Biochemist: The target is a DUF2691 family protein from Exiguobacterium: MIFRVETFYENGMTPSNEGGVLLRRGLRFTIPNQYGQFLKAILSPIPLDSYQWNVVDEESYIVKDGQLDRLLFPESTVIDGHQFAELLTQHEHYLIFVDIKAFHSNMSSEIVTYEDFLHSTCEFALLVIDSQDVTIYCKDPQMLNSLYENAFLHEFEEIAYITSHNDSMTRLSCW

The starting design is a 76-residue minibinder: STILEEISRAIARAGTTEEILDLARYMISEIKGSPEPDKAGFSALISQSRKRISALGLNKELFKPYKVELMLLIPD

Backbone model:
Amino acid sequence: MIFRVETFYENGMTPSNEGGVLLRRGLRFTIPNQYGQFLKAILSPIPLDSYQWNVVDEESYIVKDGQLDRLLFPESTVIDGHQFAELLTQHEHYLIFVDIKAFHSNMSSEIVTYEDFLHSTCEFALLVIDSQDVTIYCKDPQMLNSLYENAFLHEFEEIAYITSHNDSMTRLSCW
Amino acid sequence: STILEEISRAIARAGTTEEILDLARYMISEIKGSPEPDKAGFSALISQSRKRISALGLNKELFKPYKVELMLLIPD
């Protein structure tokens, strides 16, 4: 039990002076340009019903009978976690642009940069850009590790942690 | 130089929404006319177009339908 947590902190043999346990901001990887249930797959480690979900109206679709149907997120709104979990499991989808954020209680002010994210009440942010480029920011290091391992289990490609050294995302936005 | 390189240079020089939309329409025509389009190459050009629109504050709403069509033409 405690050894798993300390093994995480002991990666590299001992804690280092290079910024501690929270050097990892997030995760990026590539998903295939296909119809599927990729949001369900990506988010499977997250207890979805424990959060409120801010969704931005964007260009992703429900797929029915091999064809694009209605928008997956037709308006910018907050969805409770139970509804959100049902939405992810009902139908295949085609993701083009996705912008979703998870909160425990109240949604904080507008989040534009990583610094805004860090100082907000938002715990988790997910962007899908151009159907394939997934970017995740996550404050909980154990959840981030679970998302990382899950990405490997689903065989997503180009999986990497995001750190202060490699983060090129100037805005947490699809645009 | 290849057609992809020519389109890339044109995107980099585009200054208006209509120039980007014209390039998107041209890419759609090129993909449809090719028996085996370079999917990775066109995917990179689509990303470049989005970044150009964002950098110049152009009309992303007019671009979105072309983005949808382009992505559907290059499935994995």

Where do they meet?

Structural biologist: Binder helices 3 and 4 gather around the target's Trp175, Phe97 and Ile96, with salt bridges to its Asp130. The binder's tail lies along target Asn33. All structures and binding effects here are inferred by computation, not observed.

Biochemist: Binder Met71, in helix 4, hydrogen-bonds through its backbone to target Asn33. Would Met71→Phe count as affinity-maturing?

Structural biologist: No, it sharply erodes predicted affinity and is dropped. No reliable bound structure emerges, so the contacts offer no explanation.

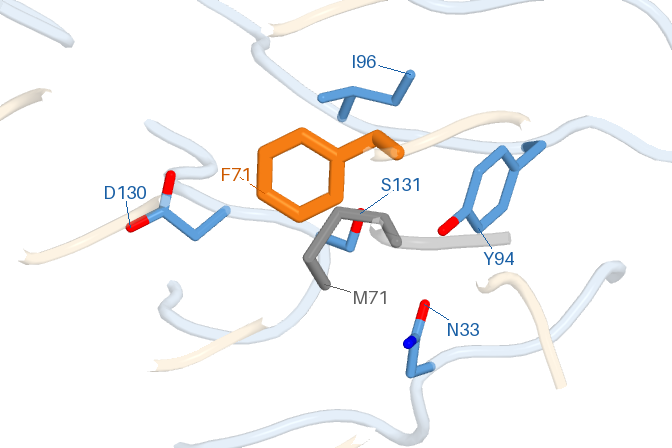
Met71→Phe near target Asn33, Tyr94 and Ile96, with the old side chain gray, the new one orange and target residues blue. The close-ups each come from a single predicted structure, whose polar contacts are dashed; the description keeps to bonds found in a majority of the models.

Biochemist: Lys60, also in helix 4, rests against target Trp175. Does Lys60→Gly with Met71→Gln tighten or loosen the modelled complex?

Structural biologist: It loosens it greatly, so neither is kept. The binder's placement becomes uncertain. Glycine may cost both packing and helix stability, but either mutation could be responsible.

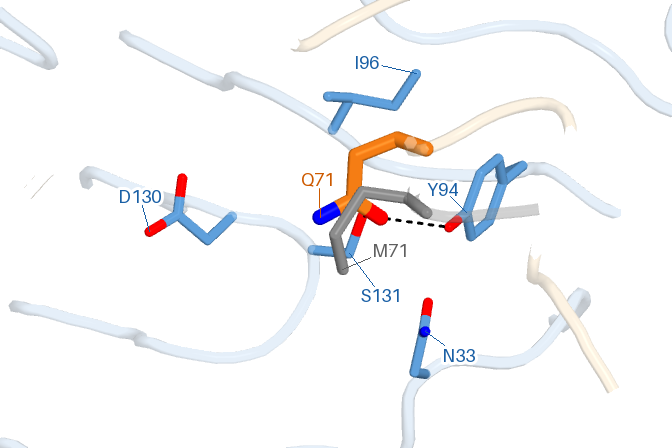
Met71→Gln near target Asn33, Tyr94 and Asp130.

Biochemist: What verdict would you give Lys60→Tyr alone, at that same Trp175 contact?

Structural biologist: Very unfavourable; predicted binding falls steeply, and lysine stays. There is no dependable complex to inspect, though a rigid ring may fit poorly where a flexible chain lies against tryptophan.

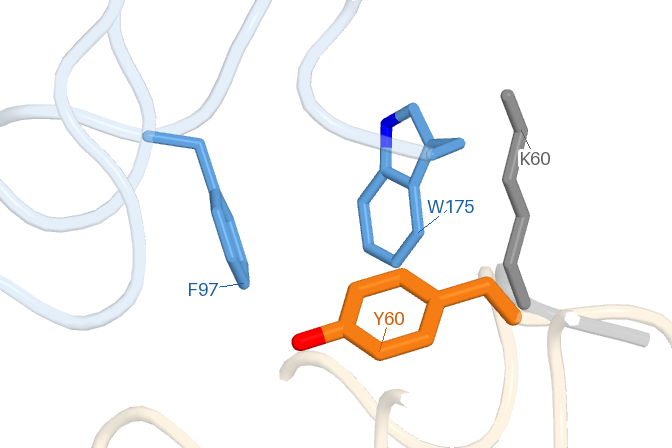
Lys60→Tyr beside target Phe97 and Trp175.

Biochemist: Pro75, in the binder's tail loop, only grazes target Asn33. Is the Pro75→Arg mutant a weaker or stronger partner?

Structural biologist: Much stronger, by prediction, and it becomes the working design. Arg75 lies against target Asn33, Gln34 and Tyr35, although binder Ile74 loses its backbone hydrogen bond and Asp76 some packing. A longer side chain and freer backbone probably help the tail follow this target loop.

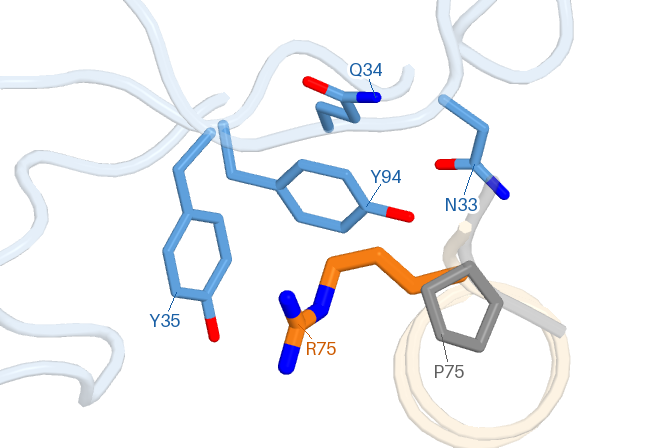
Pro75→Arg beside target Asn33, Gln34 and Tyr35.

Biochemist: Were the binder to carry Arg75→Val against those loop residues, how would it fare?

Structural biologist: Likely worse than the working design, so arginine remains. Valine keeps those neighbours and adds target Tyr94, but binder Asp76 loses a hydrogen bond to target Asn33, and binder Lys64 leaves target Glu59. A short, branched side chain may suit this polar loop less well.

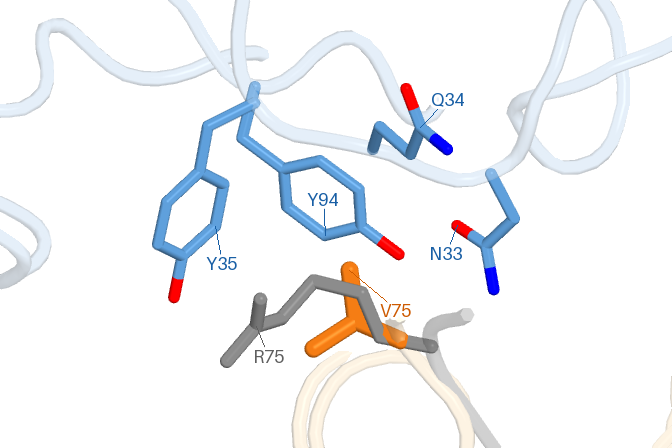
Arg75→Val with target Asn33, Gln34, Tyr35 and Tyr94.

Biochemist: Arg50 in helix 3 forms a salt bridge with the target's Asp130 and touches its Phe97, Ile129 and Trp175. Leu72 in helix 4 meets target Tyr35, Leu68 and Tyr94. Would Arg50→Val with Leu72→Phe mature affinity?

Structural biologist: No, computed affinity drops heavily, and both are discarded. No convincing binding arrangement remains. Valine cannot make the salt bridge and phenylalanine may crowd its neighbours, but their effects cannot be separated.

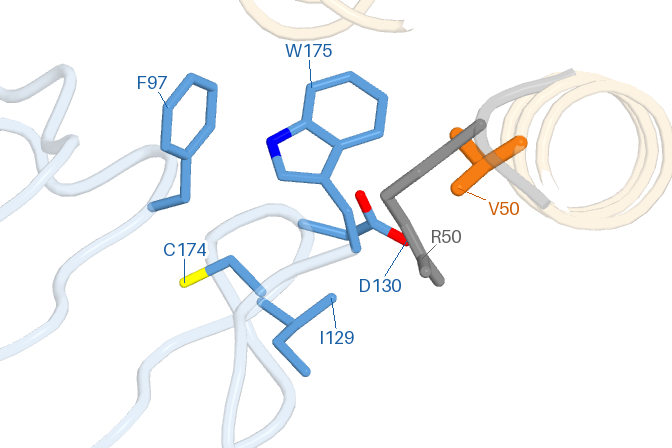
Arg50→Val among target Phe97, Ile129, Asp130 and Trp175.

Biochemist: Phe63 in helix 4 leans on target Trp175. Does Phe63→Trp tighten or loosen the complex?

Structural biologist: Neither; modelled binding is about unchanged, and phenylalanine stays. The larger ring meets the same target residue, apparently adding nothing useful.

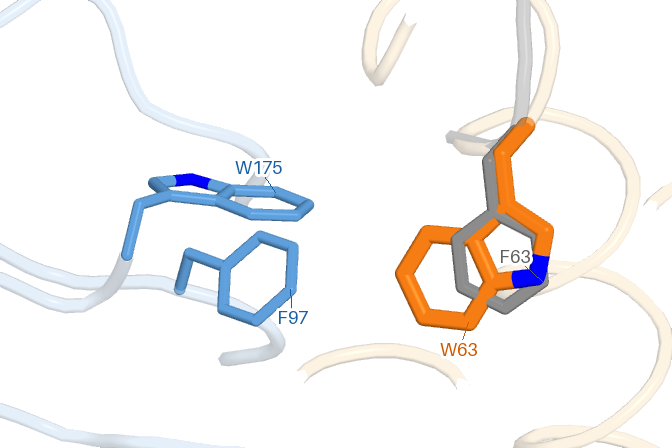
Phe63→Trp near target Phe97 and Trp175.

Biochemist: Ser43 in helix 3 has no lasting target contact. Binder Met71 now touches target Tyr94 and hydrogen-bonds through its backbone to both Tyr94 and Asn33. What is your verdict on Ser43→Arg with Met71→Phe?

Structural biologist: Favourable; predicted binding goes up, and both enter the working design. Arg43 forms a salt bridge with target Asp133 and hydrogen-bonds to target Gln132 and the Asp130 backbone. Phe71 keeps the backbone bonds and lies against target Ile96, Asp130 and Ser131, while some contacts with target Trp175 are lost. Since Met71→Phe alone fares badly in the starting design, arginine reaching an acidic patch is the likelier cause, though this pair cannot establish that.

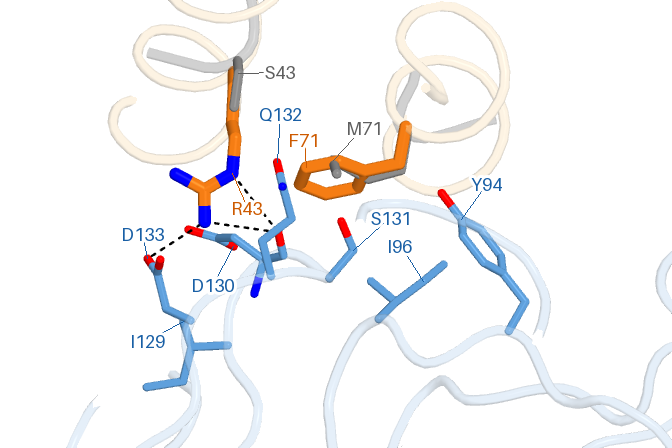
Ser43→Arg and Met71→Phe with target Ile96, Asp130, Gln132 and Asp133.

Biochemist: Binder Phe63 now only brushes target Trp175. Is the Phe63→Met mutant a weaker or stronger partner?

Structural biologist: Weaker, the prediction suggests, so phenylalanine is retained. Methionine makes no persistent target contact, and binder Lys67 shifts from target Glu59 and Ile96 toward Trp175. Given that tryptophan is tolerated at 63, an aromatic ring may help position nearby side chains.

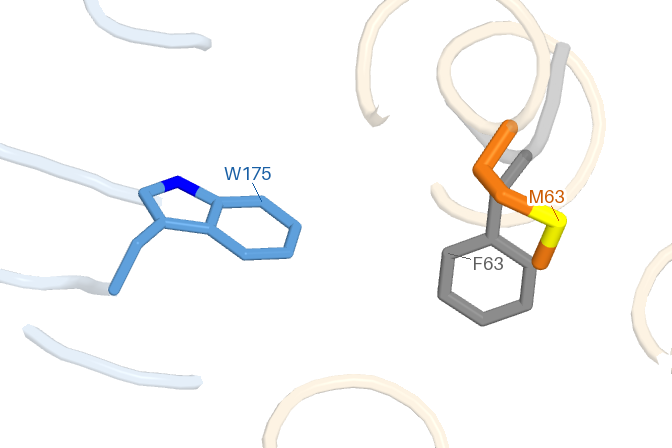
Phe63→Met near target Trp175.

Biochemist: That Lys67, in helix 4, has a salt bridge to the target's Glu59 and touches its Ile96 and Phe97. How would a binder carrying Lys67→Ala fare?

Structural biologist: Likely far better than the working design, which it replaces. Ala67 touches only target Phe97, but other contacts return: binder Arg50 with target Ile129, and binder Ser54 and Phe63 with target Trp175. Removing a long, charged chain from a hydrophobic patch may let the helices settle, outweighing the lost salt bridge.

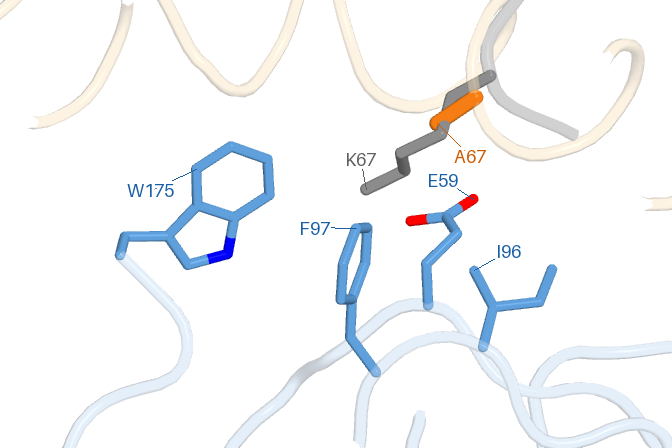
Lys67→Ala with target Glu59, Ile96, Phe97 and Trp175.

Biochemist: Binder Leu72 still sits among target Tyr35, Leu68 and Tyr94, its backbone hydrogen-bonded to the last. Would Leu72→Met be affinity-maturing?

Structural biologist: No, predicted affinity stays roughly flat, and leucine remains. Methionine loses the hydrogen bond but meets the same residues, so similar hydrophobic bulk seems sufficient.

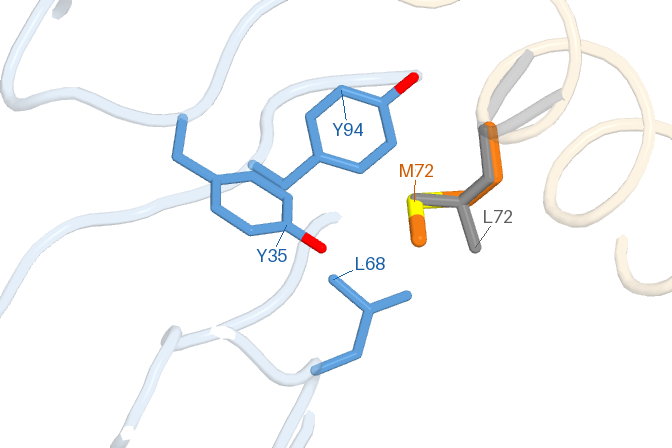
Leu72→Met among target Tyr35, Leu68 and Tyr94.

Biochemist: Binder Phe71 contacts target Ile96, Asp130 and Ser131. Does the reversal, Phe71→Met, tighten or loosen the modelled complex?

Structural biologist: Neither appreciably, so Phe71 stays. Methionine touches only Asp130 among those, yet keeps the backbone bonds to target Asn33 and Tyr94. The ring appears dispensable here, which points to Arg43 as the source of their joint gain. The same two residues differ greatly in the starting design, so context evidently matters.

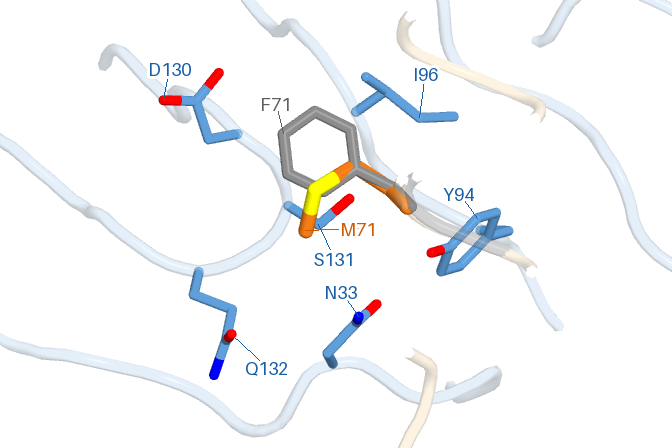
Phe71→Met with target Asn33, Tyr94, Ile96 and Asp130.

Biochemist: Binder Gly33, in helix 2, has no stable contact with the target. What verdict does Gly33→Ala get?

Structural biologist: Neutral; computed binding is about flat, and glycine is kept. Binder Asp76 gains a backbone hydrogen bond to target Gln34, but alanine itself is probably too distant to contribute.

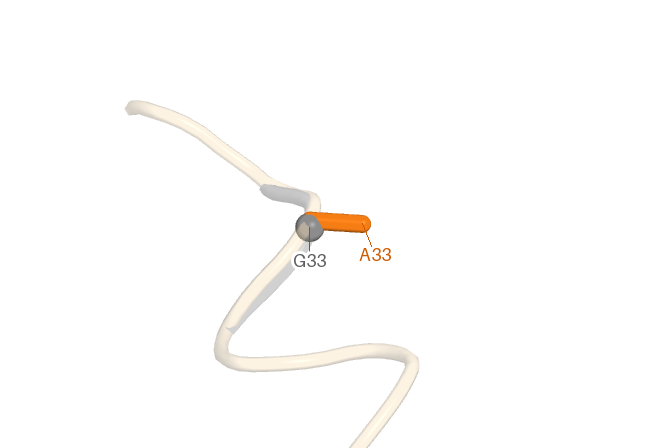
Gly33→Ala, with no target residue near enough to draw.

Biochemist: Lys51 in helix 3 and Leu62 in helix 4 also lack regular target contacts. Does Lys51→Gln with Leu62→Asp make a weaker or stronger partner?

Structural biologist: Apparently neither, in the prediction, and the pair is not adopted. Neither new residue engages the target, which may be why the altered charge matters little.

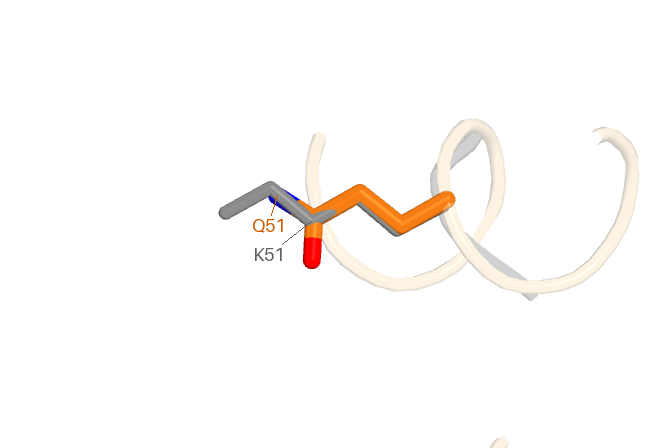
Lys51→Gln, with no target residue within drawing range.

Biochemist: Ala44 in helix 3 neighbours Arg43 but has no consistent target contact. How would Ala44→Ser fare?

Structural biologist: Likely on par with the working design, which keeps alanine. The added hydroxyl finds no lasting partner on the target.

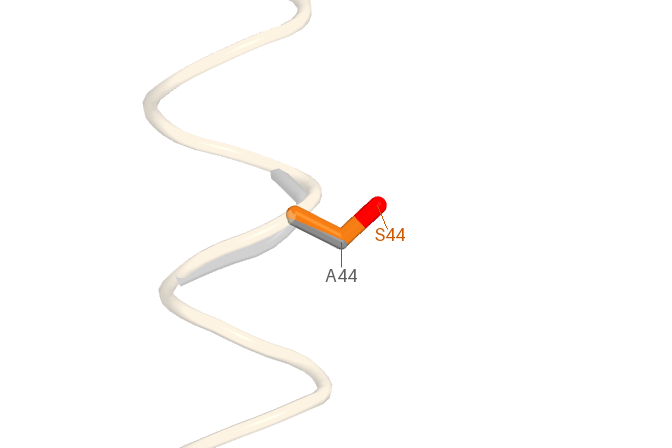
Ala44→Ser, with no target residue close enough to show.

Biochemist: Which design comes out best overall?

Structural biologist: The one carrying Ser43→Arg, Lys67→Ala, Met71→Phe and Pro75→Arg. It has a confidently modelled interface and is predicted to bind far better than the start.

Its sequence is: STILEEISRAIARAGTTEEILDLARYMISEIKGSPEPDKAGFRALISQSRKRISALGLNKELFKPYAVELFLLIRD

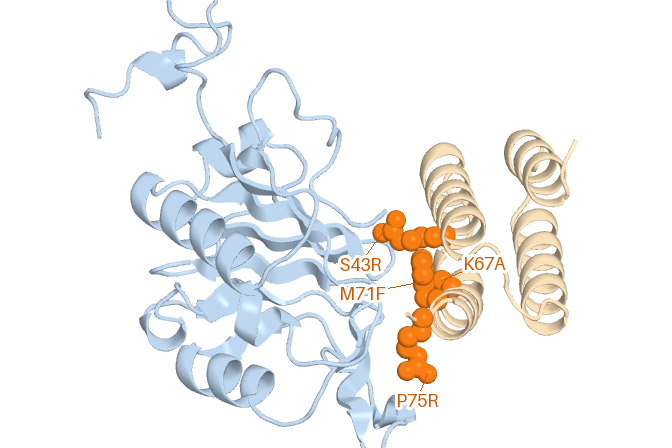
The whole final complex, with the target pale blue, the binder pale orange and side chains that differ from the start as orange spheres.

Biochemist: So what does this target want from a binder?

Structural biologist: On helix 3, the predictions favour arginines at 43 and 50 facing target Asp133 and Asp130, with binder Ser47 also hydrogen-bonding to the latter. Binder Ile53, Ser54, Lys60, Lys64 and an aromatic residue at 63 surround target Trp175.

Further along helix 4, they favour a small side chain at 67 over target Phe97, and leucine or methionine at 72 against target Tyr35, Leu68 and Tyr94. Binder Val68, never varied, covers target Tyr61 and Ile96. Position 71 supplies backbone hydrogen bonds and accepts methionine or phenylalanine once the other mutations are present. In the tail, arginine at 75 is preferred along the target's Asn33 loop.

They argue against tyrosine at 60, methionine at 63, lysine at 67 and proline or valine at 75, and against pairing Gly60 with Gln71 or Val50 with Phe72. The mutations tried outside the interface leave predicted binding about where it is.